An isoleucine on one of the target's helices sits in the middle of this site, between acidic neighbors, with the nanobody's first two CDR loops gathered around it. The target is a sequence from Kurthia pyruvate kinase, possibly a single domain. No binding measurements enter this account: every structure and outcome is a prediction.

Target: MKAIVDRFELCLVVIELEDGTTQDIPRSQCPDEIEVGQAIDIAEDGTITIDEARTQTLQEEIDELADDLFEE

Starting nanobody: DVQLQESGGGLVQAGGSLRLSCAASGSSSFFYARGWWRQAPGKEREFVARIDYQGETRLADSVKGRFTISIDSAENTLALQMNRLKPEDTAVYYCFAKKLRDYWGQGTQVTVSS

Folding the sequences together gives this model.
Amino acid sequence: MKAIVDRFELCLVVIELEDGTTQDIPRSQCPDEIEVGQAIDIAEDGTITIDEARTQTLQEEIDELADDLFEE
Amino acid sequence: DVQLQESGGGLVQAGGSLRLSCAASGSSSFFYARGWWRQAPGKEREFVARIDYQGETRLADSVKGRFTISIDSAENTLALQMNRLKPEDTAVYYCFAKKLRDYWGQGTQVTVSS
């Protein structure tokens, strides 16, 4: 399951899913290095991992915004 | 889910100024980028300005030196300061936000009279 880290609230990590809905995850279930703006993967067993490649892809798409909207 | 609401549009004389604001309703706090696009009648929607999560800005050549894009971090609102407005700036201005999904506002009309 794919999501991004939206924010922290007390002991919770708030994530946004691909469908635009949000979930709260206990911070203790997340990797210590988790940060706002990271893409994450949630396995079927609930294991949370940071998806560094997807995080970089999402960041690189920022530079394409002006080009894509003007050309397409 | 995120909904974007623009405000601050209106009628202004050429040479005047307007400040547009965009508030995000819902629970989202982080966006990879936010920005402004505009569409004049009979024309394609065009890029105006964007600011990314690191604070880096880009503006269209036609508005450089006249428009400033910013984020109020305390209120988490996007703003567009528009100075030295020209009749050519007349358009519907749309707020945009990029996360996993792209979000668009409903638009606010800006009309610059000569």
């Amino acid at each position: 399951m794919k999501a991004i880290v939206d924010r922290f609230e007390l002991c919770l990590v708030v994530i946004e899913l691909e469908d635009g809905t949000t979930q709260d995850i206990p911070r203790s279930q997340c990797p210590d290095e988790i940060e706002v703006g990271q893409a994450i993967d949630i396995a079927e067993d609930g294991t949370i991992t940071i998806d560094e490649a997807r995080t970089q892809t999402l960041q690189e798409e920022i530079d394409e915004l002006a080009d894509d909207l003007f050309e397409e | 889910d995120v909904q974007l609401q623009e405000s601050g549009g209106g009628l202004v004389q050429a040479g005047g100024s307007l400040r547009l604001s965009c508030a995000a309703s819902g629970s989202s706090s982080f966006f990879y980028a936010r920005g402004w696009w505009r569409q004049a009648p009979g024309k394609e929607r065009e890029f105006v300005a964007r600011i990314d999560y690191q604070g880096e800005t880009r503006l269209a050549d036609s508005v450089k030196g006249r428009f400033t894009i910013s984020i109020d971090s305390a209120e988490n609102t996007l703003a567009l300061q528009m100075n030295r407005l020209k009749p050519e700036d007349t358009a519907v201005y749309y707020c945009f936000a990029k996360k996993l999904r792209d979000y668009w506002g409903q638009g606010t009309q800006v009309t610059v009279s000569s």

Numbering runs sequentially along each chain, with no antibody scheme. The isoleucine is the target's I62, and the site extends from its helix to the strands carrying I4, D6, R7 and E16. Each trial changes the incumbent, the best design so far, and is compared with it.

## Trial 1: Y53K

Y53K, in CDR2, ranks worse. The tyrosine hydrogen-bonds to the target's Q59 and lies against both Q59 and I62. Lysine keeps only a contact with Q59, and the binder's neighboring D52 also leaves I62. A flexible, charged chain seems a poor substitute for a ring here.

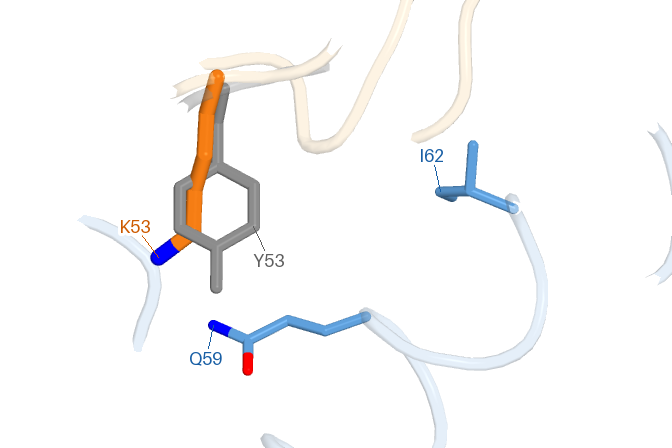
Y53K beside the target's Q59 and I62, with the old side chain gray, the new one orange and target residues blue. Throughout, dashed lines are the polar contacts of just the one model drawn; only those that persist from model to model count as bonds in the text.

## Trial 2: Y53N

The calculation disfavors Y53N. Asparagine can form hydrogen bonds but is probably too short to reach Q59, and it makes no lasting target contact. Elsewhere, the binder's R58 loses its salt bridge to D63.

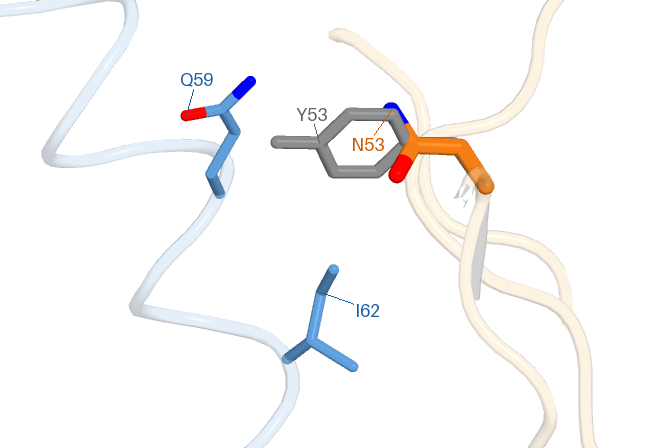
Y53N with the target's Q59 and I62.

## Trial 3: R58K

R58K, also in CDR2, leaves predicted binding about the same. Arginine's salt bridge with the target's D63 gives way to lysine resting against A66, which suggests that this bridge is dispensable. The incumbent stays.

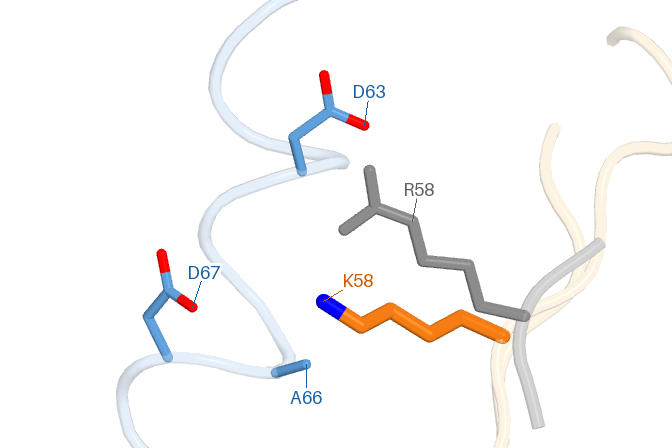
R58K near the target's D63, A66 and D67.

## Trial 4: Y53T

With Y53T, predicted binding is weaker. Threonine retains a hydroxyl but none of tyrosine's steady contacts with the target's Q59 and I62. The binder's D52 again leaves I62, while R58 switches its salt bridge from D63 to D67. A hydroxyl so close to the backbone apparently cannot do the same job.

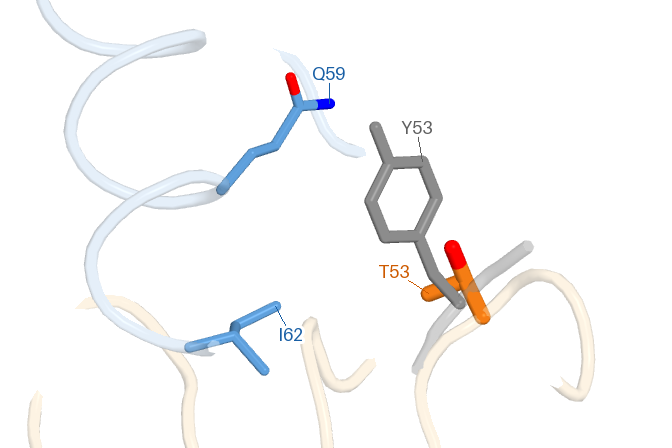
Y53T alongside the target's Q59 and I62.

## Trial 5: Y32H

Y32H, in CDR1, is expected to hurt. Tyrosine nestles among the target's I4, G37, L58, Q59 and I62 and hydrogen-bonds to the G37 backbone. Histidine preserves that bond but loses the packing against G37 and Q59. Its smaller, more polar ring probably fills this largely hydrophobic space less well.

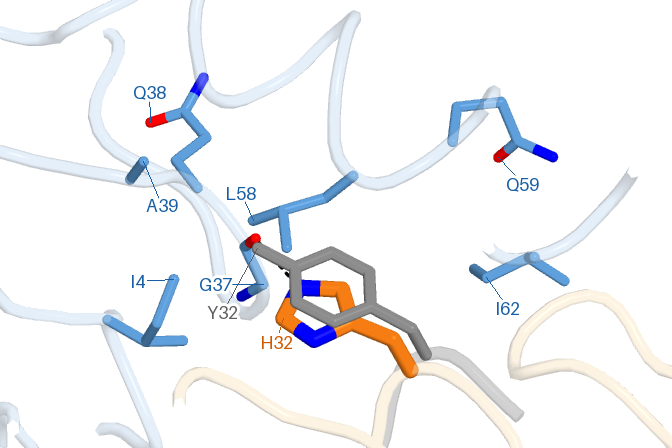
Y32H among the target's I4, G37, Q38, A39, L58, Q59 and I62.

## Trial 6: S29F

S29F makes the nanobody far less likely to bind, by the model. This CDR1 serine lies against the target's R7 and makes a backbone hydrogen bond to D6. The variant cannot be placed reliably, so its contacts are unknown, but a large ring may prevent the loop's close approach to the strand.

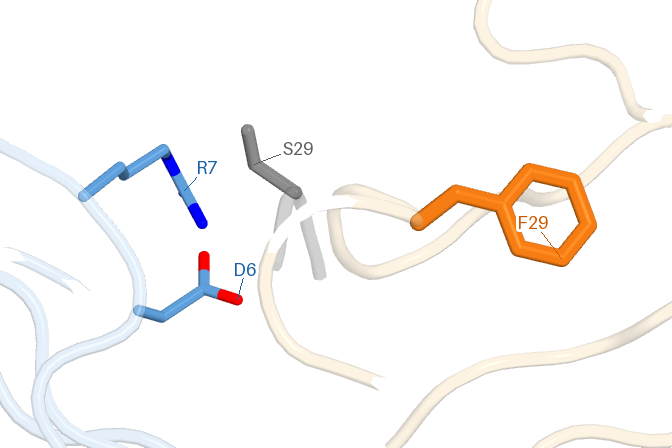
S29F by the target's D6 and R7, with the variant overlaid on the earlier design's pose.

## Trial 7: F96G

F96G, at the base of CDR3, ranks worse. Phenylalanine covers the target's L65, a natural hydrophobic pairing that glycine cannot supply. The binder's K99 and R101 also lose packing against D6 and D19, respectively, so removing the ring may loosen the rest of the loop.

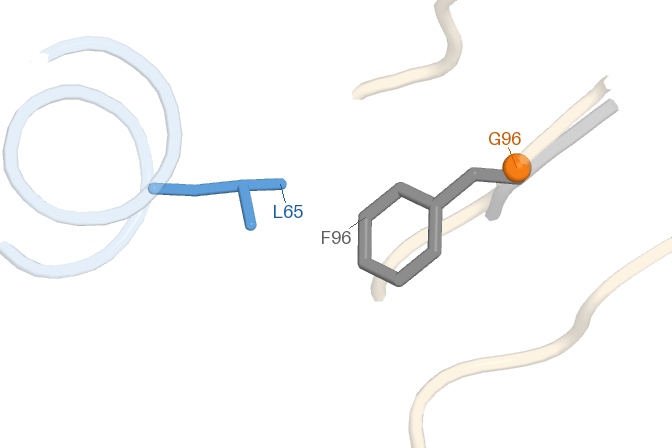
F96G opposite the target's L65.

## Trial 8: Y103F

The calculation favors Y103F, in CDR3, and it joins the incumbent. Removing the hydroxyl costs a hydrogen bond to the target's E16, and phenylalanine only grazes E18. However, the binder's D1 gains a backbone-to-backbone hydrogen bond with D19, and R101 moves its hydrogen bond from the backbone of D19 to that of E18. The benefit may come from this resettling, since the ring's own contacts do not explain it.

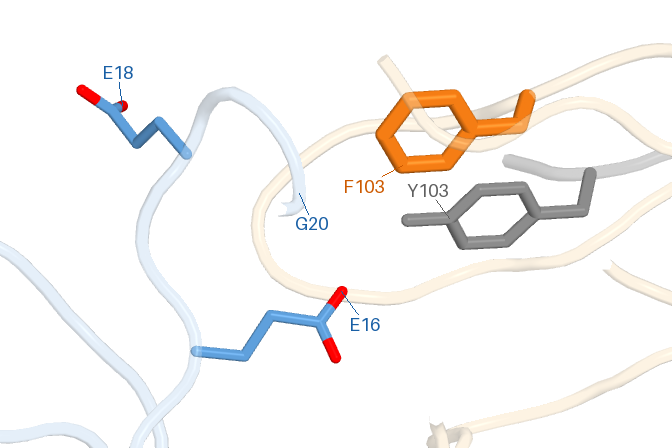
Y103F near the target's E16, E18 and G20.

## Trial 9: R58K

Tried on the new incumbent, R58K ranks about level and is not kept. Arginine now only brushes the target's D63 and A66, and lysine again settles against A66. Either positive side chain seems acceptable.

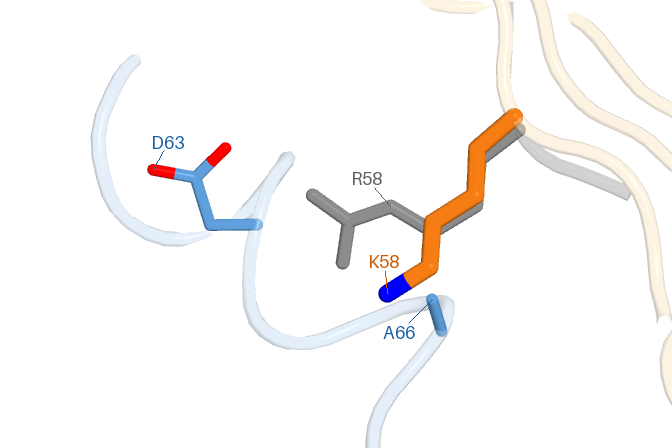
R58K beside the target's D63 and A66.

## Trial 10: S28R

Predicted binding is much weaker with S28R, in CDR1. Serine's hydrogen bond to the target's E16 disappears, and arginine makes only glancing contact with R7. The binder's S27 loses its hydrogen bonds to R7, and D1 loses its bond to D19. Although the target is acidic overall, a bulky positive group beside R7 plausibly pushes the loop away.

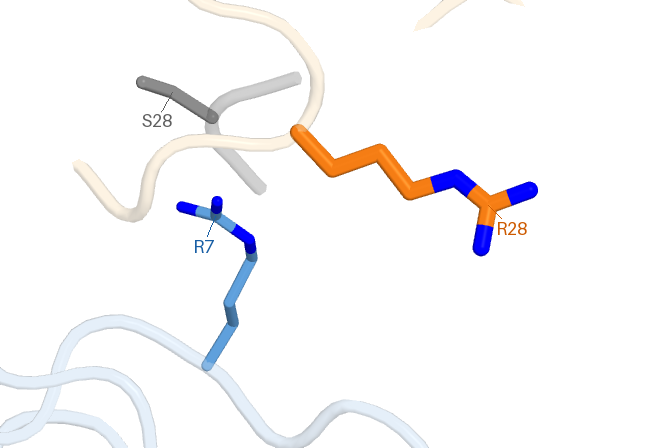
S28R and the target's R7, with the old binder overlaid on the new pose.

## Trial 11: Y53N

Y53N ranks worse on this incumbent too. Asparagine just skims the target's I62 and gives up tyrosine's hydrogen bond and packing at Q59, again pointing to a need for the ring's reach and breadth.

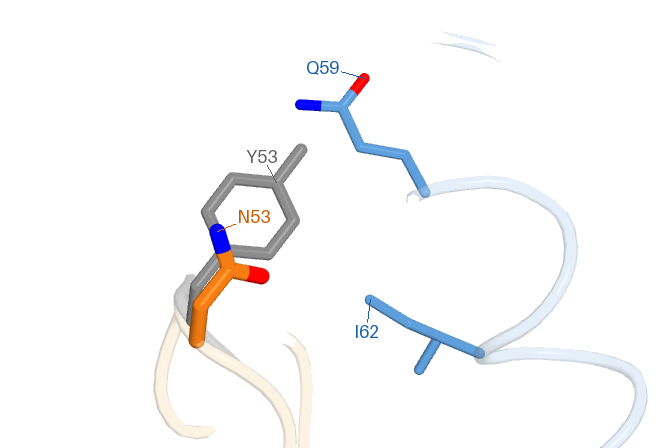
Y53N facing the target's Q59 and I62.

## Trial 12: S29I

S29I is strongly disfavored by the calculation. Where serine gives a backbone hydrogen bond to the target's D6 and contact with R7, isoleucine yields no trustworthy binding arrangement. Like phenylalanine, it may be too large or too greasy for this charged stretch.

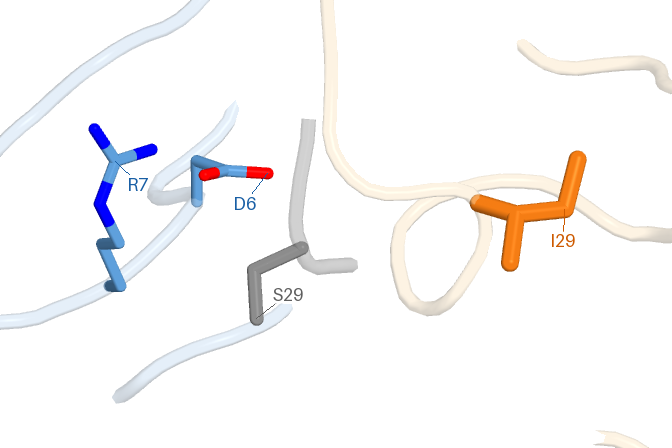
S29I by the target's D6 and R7, with the variant superimposed on the earlier design's pose.

## Trial 13: S27D

S27D, in CDR1, is expected to help and is carried forward. Aspartate keeps the backbone hydrogen bond to the target's R7 but loses serine's additional bond to it. No salt bridge appears in this structure, so the contacts leave the gain unexplained, though a negative charge near arginine is plausibly attractive.

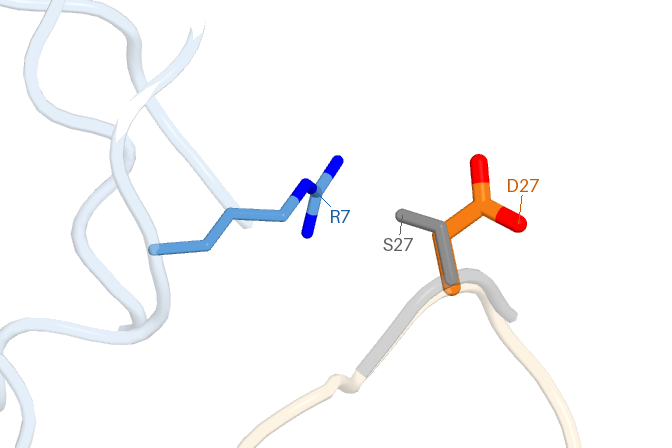
S27D next to the target's R7.

## Trial 14: Y32E

With Y32E, predicted binding is far weaker. The model finds no dependable placement once the tyrosine among the target's I4, L58 and I62 is gone. Glutamate would remove the aromatic surface and put a charge among hydrophobic side chains, likely a harsher mismatch than histidine.

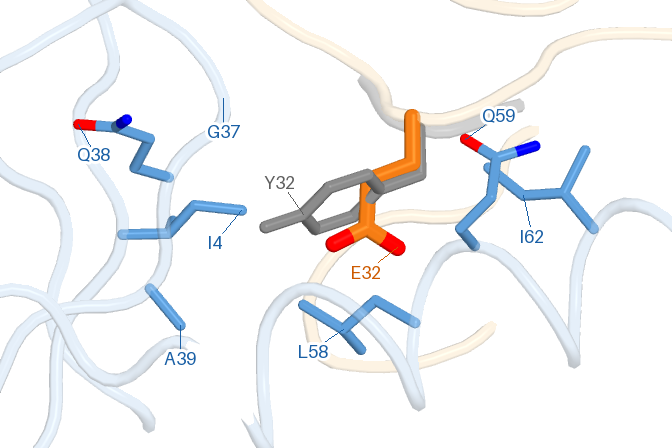
Y32E among the target's I4, G37, Q38, A39, L58, Q59 and I62.

## Trial 15: F30I

F30I, in CDR1, ranks far worse. Phenylalanine rests on the target's D6, V36 and G37 while its backbone hydrogen-bonds to D6. The isoleucine variant has no reliable modelled position. Being hydrophobic appears insufficient, perhaps because a branched side chain cannot lie flat as the ring does.

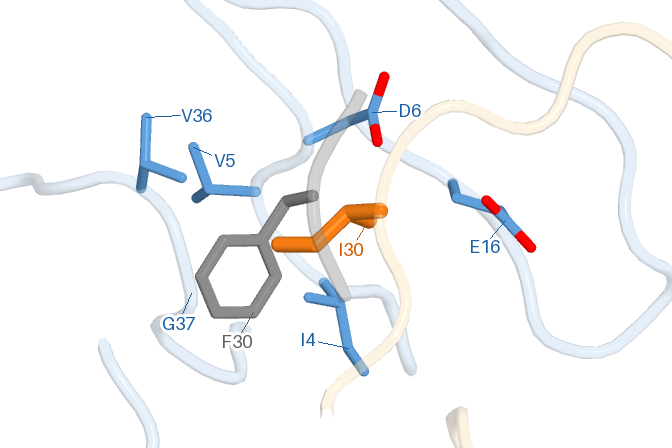
F30I with the target's I4, V5, D6, E16, V36 and G37.

## Trial 16: S28G

S28G makes binding more likely, by the model, and enters the incumbent. Glycine gives up the hydrogen bond to the target's E16 and touches the surface only lightly, but its neighbors gain. The binder's D27 forms a salt bridge with R7 and a hydrogen bond to T22, while S29 trades packing on R7 for another hydrogen bond to D6.

Glycine's small size and flexibility probably let the loop settle. Since it too loses the E16 bond, arginine's poor showing here more likely reflects bulk or charge.

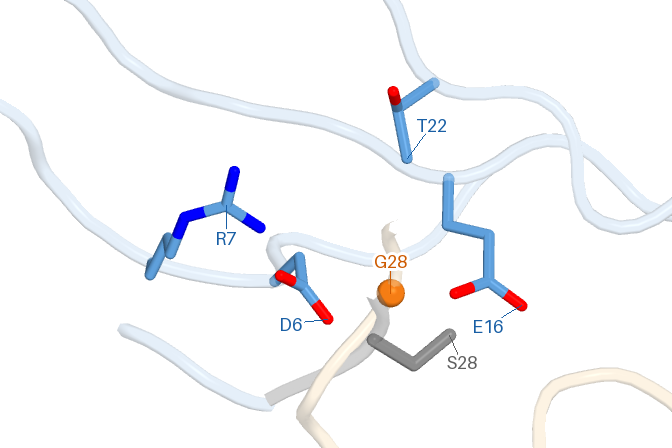
S28G near the target's D6, R7, E16 and T22.

## Trial 17: D27L

The calculation disfavors D27L. Aspartate's salt bridge and backbone hydrogen bond to the target's R7 vanish, as does its bond to T22, and leucine merely brushes E16 and G20. The binder's G28 gains a backbone bond to E16 and V2 meets G20, but D1 lets go of D19. These new contacts apparently cannot replace the polar ones lost.

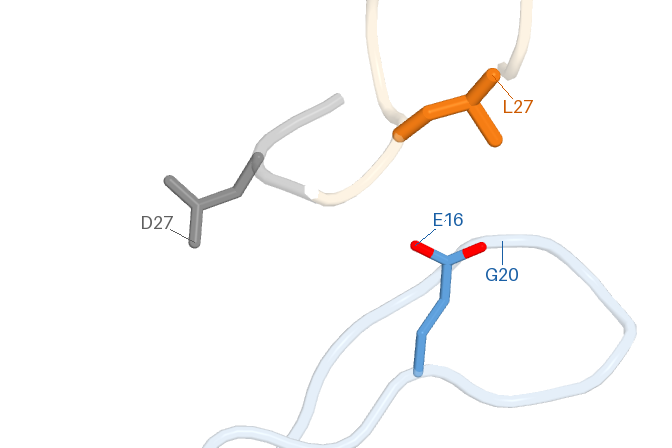
D27L near the target's E16 and G20, with the old binder superimposed on the new pose.

## What this target wants

The best design carries S27D, S28G and Y103F. It ranks far better than the starting nanobody, and its predicted interface is confident.

Final nanobody: DVQLQESGGGLVQAGGSLRLSCAASGDGSFFYARGWWRQAPGKEREFVARIDYQGETRLADSVKGRFTISIDSAENTLALQMNRLKPEDTAVYYCFAKKLRDFWGQGTQVTVSS

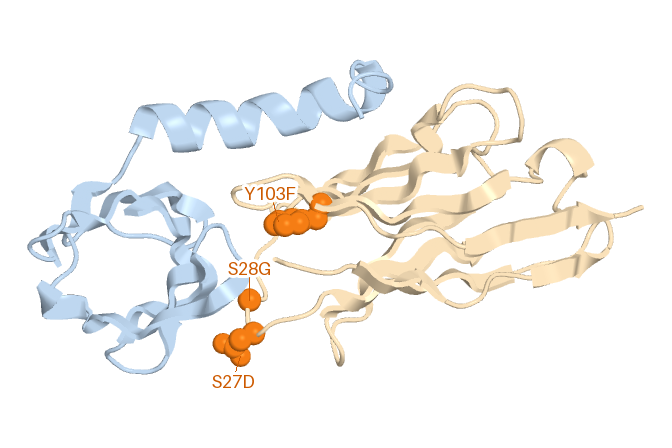
The final complex, with the target pale blue, the binder pale orange and side chains that differ from the start shown as orange spheres.

The predictions favor keeping aromatic side chains at the core of the interface: the binder's F30 against the target's V36 and G37, Y32 among I4, L58 and I62, Y53 on Q59 and I62, and F96 over L65. Every replacement tried at these positions ranks lower, whether charged, polar, branched or simply small.

Along the target's D6 and R7, they favor a compact CDR1, with aspartate at binder position 27, glycine at 28 and serine at 29. Leucine at 27, arginine at 28 and bulky hydrophobic residues at 29 are all expected to hurt.

At the edges, phenylalanine is preferred to tyrosine at binder position 103, and position 58 accepts arginine or lysine. The binder's R50, K98 and K99 form modelled salt bridges with the target's D63, E61 and E16, respectively, though no trial tests them directly. Overall, the predictions favor preserving the core rings and giving CDR1 room to settle, even at the cost of an individual hydrogen bond.